Researcher: The target is an HTH hxlR-type domain-containing protein.

Target sequence: MADQPLAVRPCSVAAALEILGERWALLAIREMNYGVHRFARIAAYTGASRDILADRLRKLESAGVVERRQYSEHPPRYEYHLTDAGRDVLPVMQALREWGDRWAVDEPAVELRHDCGQPLRVDRTCHHCGGLATGESVHAVPRRRARP

Starting minibinder: DERLELLNEMISFFKEAIKNDKYEKQAEALFDYFYIAKEIKEAYEKGDLKKVRKIIEKHLKAFLEDARKDFDEDFAKEFEKLYKKLMKLFF

In silico complex, binder last:
């Protein structure tokens, strides 16, 4: 990777950050995962200003992460729910929480538990060999460009 | 484009109202109508004037009464001005 010509690297993380990387986007998703679906409640639990949250929810909906559902016709009222793409962000948020618990706070406010009853600990493994997927065992290979 | 400028003005009107702490209790309604205003603009940009007119008559006309009932006089007066301009330019 370091030997490539100088140019902005194509990157799926960068693409994800265009959708998720602004402040409050992930926290709004967190609230919808907790069952909070109304705008004012999401603003209250995240601490986001209402105008910023309005922009974030609109962007998440435009990207297909969030859908709105009408629950009243007159006046029109809406709830905001995760799509399948939105639910797929939850493992990413879990990894961020683990990092934050270790490196960003003195005492975690919440302990996640697995259905087995134990504090949650997640290992990532390679499907092909079962080995742990660590920074030392994983490397990036540029994809070959399709011919015209 | 006088129509597009008016639609942007309406979007800004709702966004500024969402920001205003005076209207904290109406924040859900304001966000819902902000979203509706964006929907009108998107329909307009696609050239779907029939949809634009339907949304204005169905949702924004209904909001005139809600604005008078649930908001202060200044808010209701400003929205009514916007609504009258919408009727003039699209109907």

Modeller: All structures and outcomes here are computed predictions, untested by experiment.

Researcher: Binder E42, in helix 2, forms a salt bridge with target R58. Suppose someone swaps in E42R. Is that an upgrade for binding?

Modeller: No, a predicted downgrade. The binder cannot be placed with confidence, perhaps because the two arginines repel.

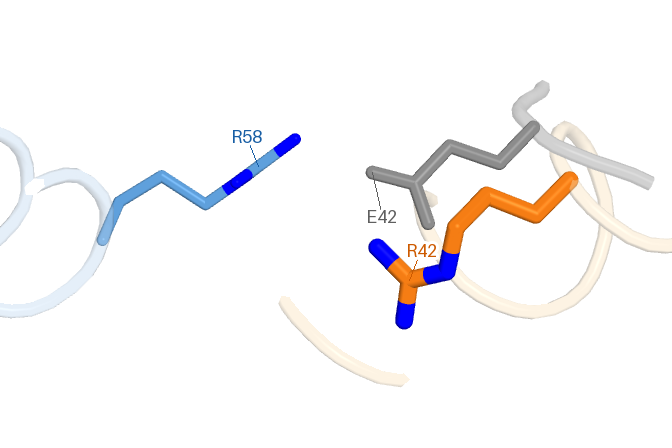
E42R beside target R58, with the old side chain gray, the new one orange and target residues blue. The close-ups each come from a single predicted structure, whose polar contacts are dashed; the discussion ignores those that don't recur across predictions.

Researcher: Binder F63, in helix 3, has no consistent target contact. Does the F63Y variant gain or lose affinity?

Modeller: It gains a great deal of predicted affinity and becomes the parent sequence. Y63 rests against target P75 and P76 and hydrogen-bonds to the P76 backbone. The added hydroxyl probably anchors helix 3 to that loop.

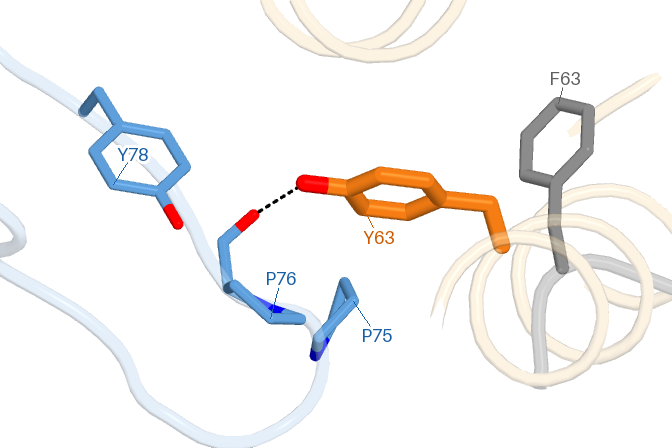
F63Y with target P75, P76 and Y78.

Researcher: Binder E28, in helix 2, touches target R38, F39 and A40, hydrogen-bonding to the backbone of the latter two. What happens to binding with E28V?

Modeller: Predicted binding deteriorates sharply, and no reliable arrangement emerges. Valine's side chain cannot accept those hydrogen bonds, which likely explains the loss.

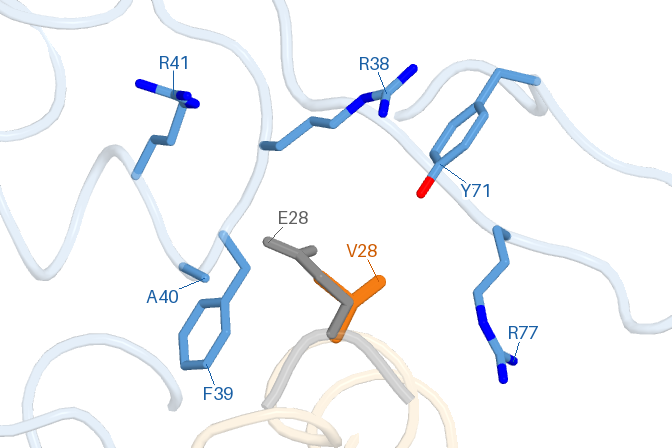
E28V with target residues including R38, F39 and A40.

Researcher: Binder I18, in helix 1, lies against target R50 and D51, and its backbone hydrogen-bonds to R50. Say what I18K does to the interaction.

Modeller: It greatly loosens the modelled interaction, leaving the binder's position uncertain. Lysine presumably trades nonpolar packing for an unwelcome positive charge near target R50.

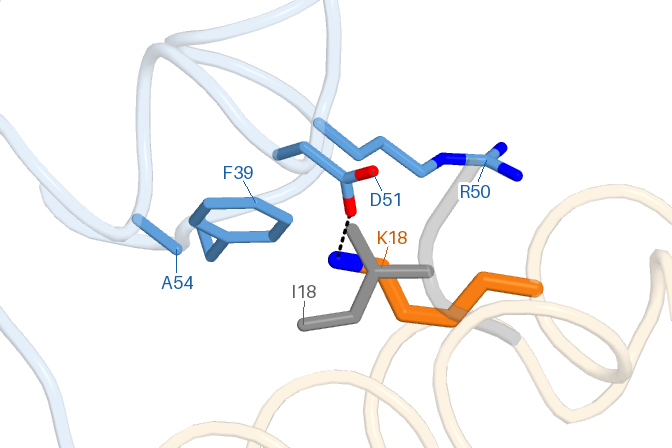
I18K with target F39, R50, D51 and A54.

Researcher: Back to binder E28 and its bonds to the backbone of target F39 and A40. Predict the consequence of E28D for engagement.

Modeller: Stronger engagement is expected, and this change joins the parent sequence. D28 keeps both hydrogen bonds, though glutamate's packing contacts disappear. The shorter, less flexible side chain may hold its carboxylate in place at lower cost.

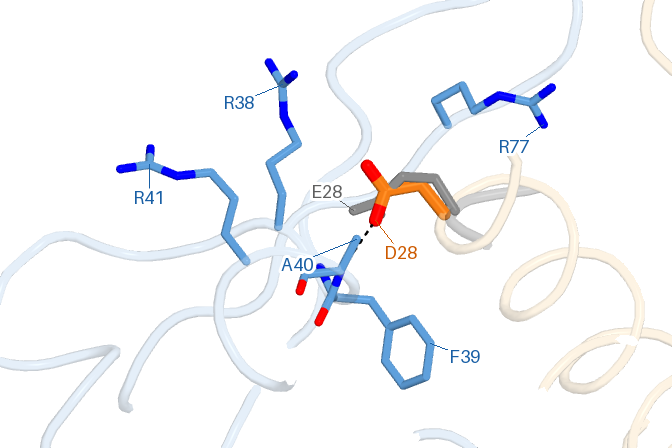
E28D with target residues including R38, F39 and A40.

Researcher: Binder Y35, in helix 2, contacts target R58 and hydrogen-bonds to target E61 and R68. Is Y35P likely to reinforce the interaction?

Modeller: No, it is predicted to undermine it. P35 touches only target R58, and binder K15 loses its salt bridge to target D55, though some contacts form elsewhere. Proline lacks a backbone amide hydrogen and probably distorts the helix.

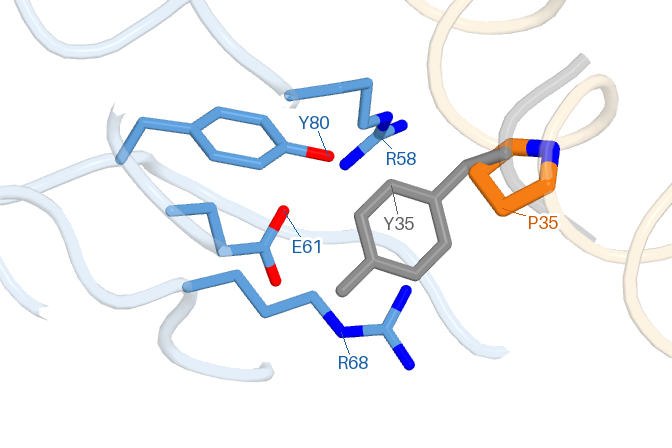
Y35P with target R58, E61, R68 and Y80.

Researcher: Binder E39, in helix 2, only grazes target R58. Would E39D be an upgrade?

Modeller: No, more of a wash in the prediction, so the parent sequence keeps E39. D39 forms salt bridges with target R58 and R68, while binder Y35 loses its hydrogen bond to the latter. These effects may cancel.

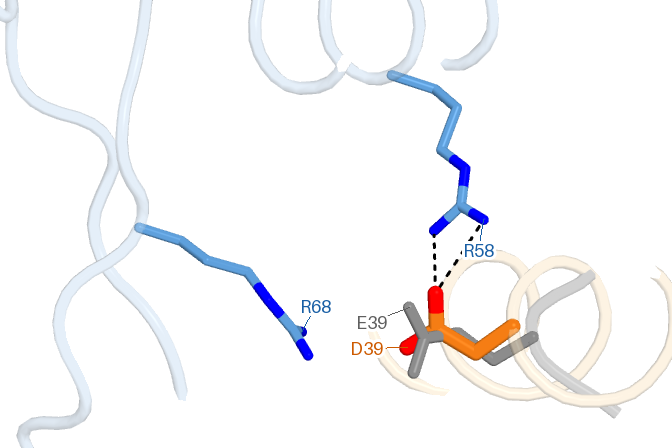
E39D with target R58 and R68.

Researcher: Binder E42 still pairs with target R58. Tell me whether the E42A variant gains or loses affinity.

Modeller: Neither; computed affinity is about the same, and E42 stays. Alanine makes no lasting contact, while binder K38 settles against target R58. The salt bridge seems dispensable, suggesting that E42R suffers from its added positive charge.

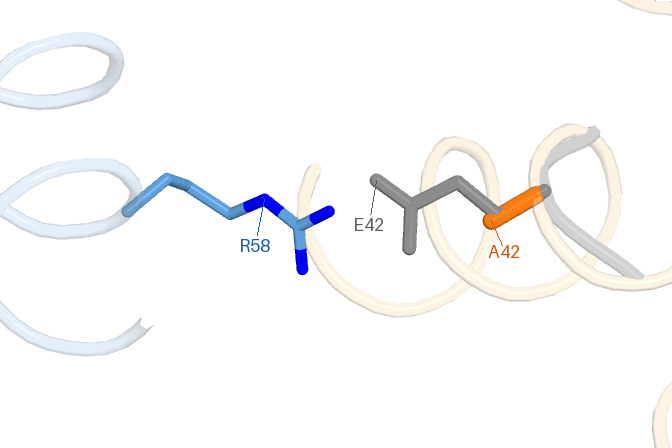
E42A with target R58.

Researcher: Binder F34, in helix 2, leans on target A54. What happens when the binder carries F34V?

Modeller: Predicted binding stays level, and the change is not kept. Valine falls short of the target, but a new salt bridge between binder K38 and target D55 may compensate.

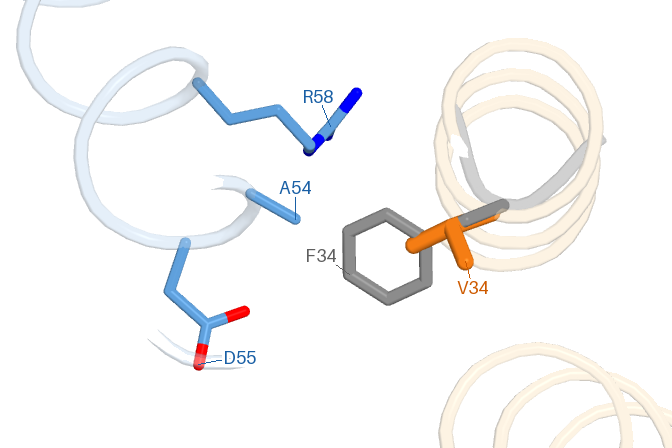
F34V with target A54, D55 and R58.

Researcher: Binder F31, in helix 2, nestles among target F39, A54, L57, R58 and Y80. What does F31Y do to the interaction?

Modeller: Nothing notable; the modelled interaction holds, and F31 stays. Tyrosine retains most of the packing and hydrogen-bonds to the backbone of target R58. The shared aromatic ring probably does the main work in this largely nonpolar patch.

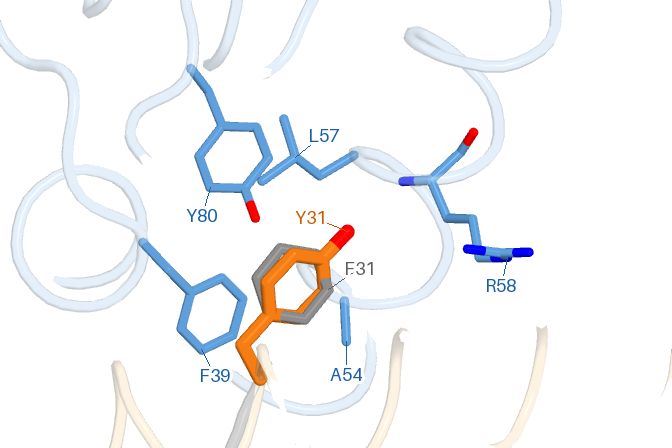
F31Y with target F39, A54, L57, R58 and Y80.

Researcher: Binder K38, in helix 2, just brushes target R58. Predict the consequence of K38L.

Modeller: Engagement is expected to stay the same, so K38 remains. Leucine lies against target R58, while binder Y35 loses its hydrogen bond to target R68, possibly an even trade.

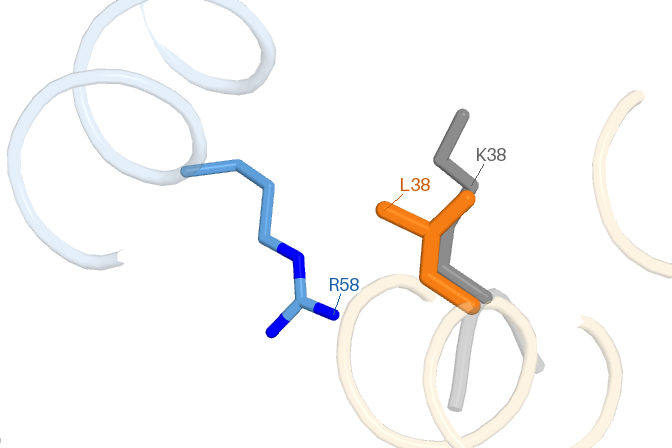
K38L with target R58.

Researcher: Binder Y63 sits against target P75 and P76, hydrogen-bonding to the P76 backbone. Is the interaction likely to be reinforced by Y63F?

Modeller: No, the prediction has it badly undermined. F63 has no stable hold on the target, and binder D32 exchanges its salt bridge with target R77 for contacts with target Y78 and Y80. Only the hydroxyl is removed, which supports its role as an anchor.

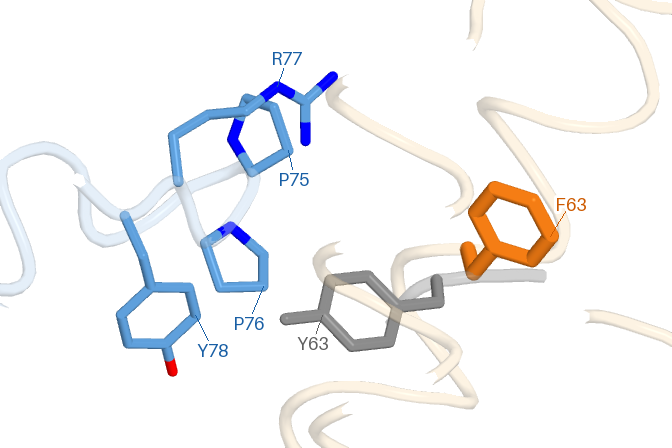
Y63F with target P75, P76, R77 and Y78.

Researcher: Binder A29, in helix 2, makes marginal contact with target R77. Would swapping in A29Y be an upgrade?

Modeller: No, a predicted downgrade. Y29 presses against target R77 and no other contact is lost, so the contacts do not explain the decline.

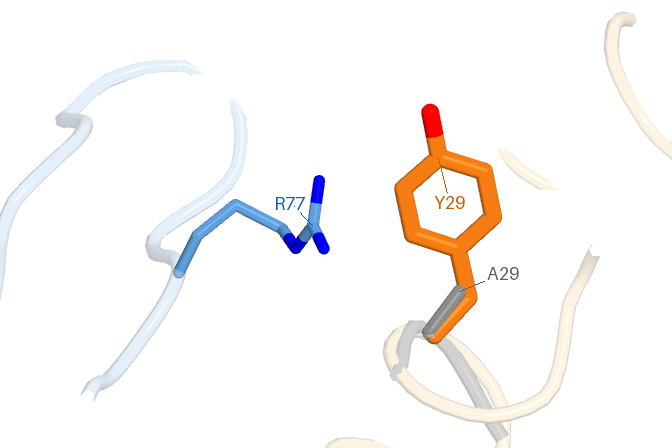
A29Y with target R77.

Researcher: Binder D66, in helix 3, touches target P75 and forms a salt bridge with target R77. Does D66S gain or lose affinity?

Modeller: Neither; predicted affinity is essentially unchanged, and D66 stays. Serine still touches target P75, so the missing salt bridge apparently contributes little.

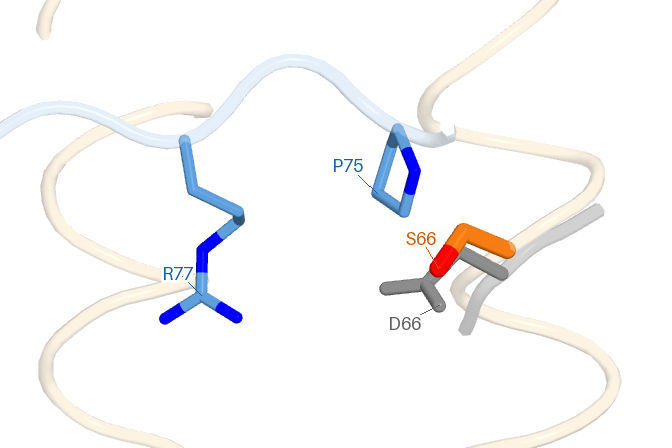
D66S with target P75 and R77.

Researcher: Binder I36, in helix 2, has no persistent target contact in the parent sequence. What happens to binding with I36T?

Modeller: Computed binding stays level, and I36 remains. Threonine is similarly uninvolved, which may explain the tolerance, although binder Y35 loses its hydrogen bond to target R68.

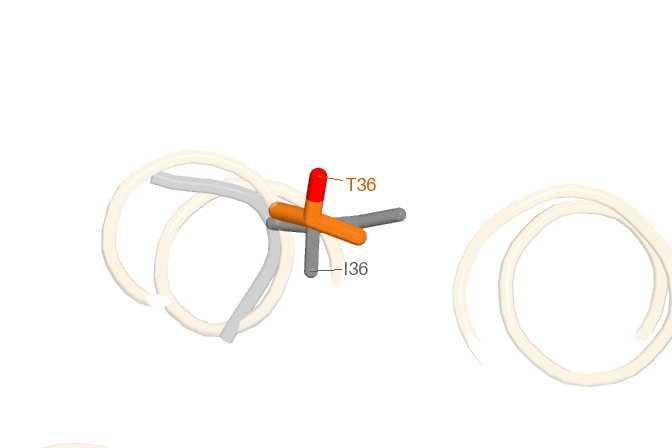
I36T, with no target residue near enough to draw.

Researcher: Binder Y35 still touches target R58 and hydrogen-bonds to target E61 and R68. Say what Y35T does to the interaction.

Modeller: It tightens the predicted interaction and enters the parent sequence. T35 rests against target R58 and R68. Binder F34 now reaches target R58, and binder H59 touches target P76 and hydrogen-bonds to target Y78, while binder E42 loses its salt bridge. A smaller residue may let the helices seat better, provided it preserves the backbone hydrogen bonding that proline disrupts.

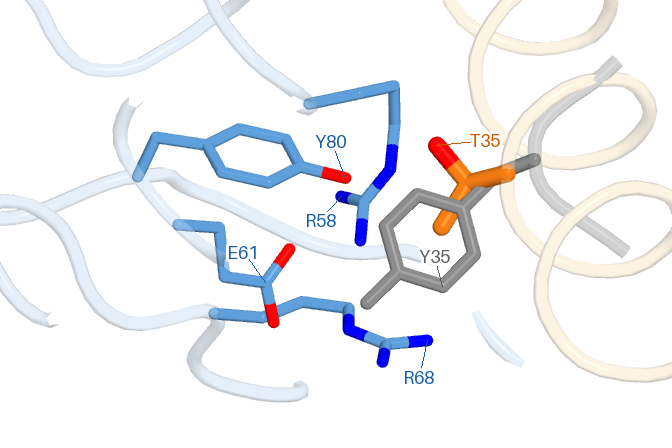
Y35T with target R58, E61, R68 and Y80.

Researcher: Which variant is best overall?

Modeller: The one carrying F63Y, E28D and Y35T. It is predicted to bind far better than the start, with a confidently modelled interface.

Its sequence: DERLELLNEMISFFKEAIKNDKYEKQADALFDYFTIAKEIKEAYEKGDLKKVRKIIEKHLKAYLEDARKDFDEDFAKEFEKLYKKLMKLFF

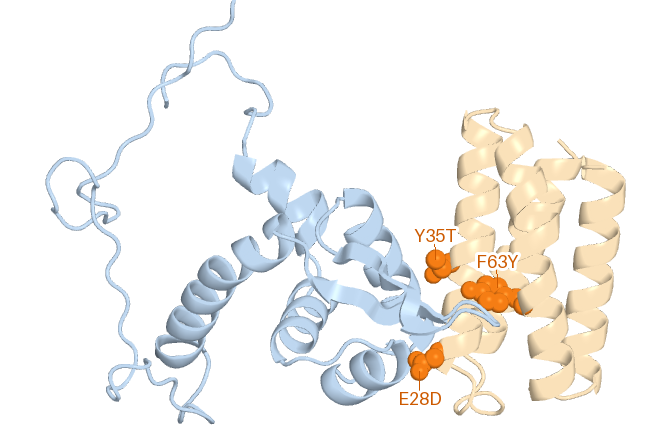
The final complex, with the target pale blue, the binder pale orange and side chains that differ from the start as orange spheres.

Researcher: What does this target want from a binder?

Modeller: The predictions favor side chains that hydrogen-bond to the target's backbone: tyrosine at binder position 63 for target P76, and a carboxylate at 28, preferably aspartate, for target F39 and A40. They also favor isoleucine over lysine at 18, beside target R50, and compact threonine at 35. Either phenylalanine or tyrosine at 31 suits the nonpolar patch.

Binder positions 34, 36, 38, 39 and 66 tolerate the changes tried, and extra contacts alone need not improve predicted binding. The predictions argue against positive charge at binder positions 18 and 42, valine at 28, tyrosine at 29, proline at 35 and removing the hydroxyl at 63.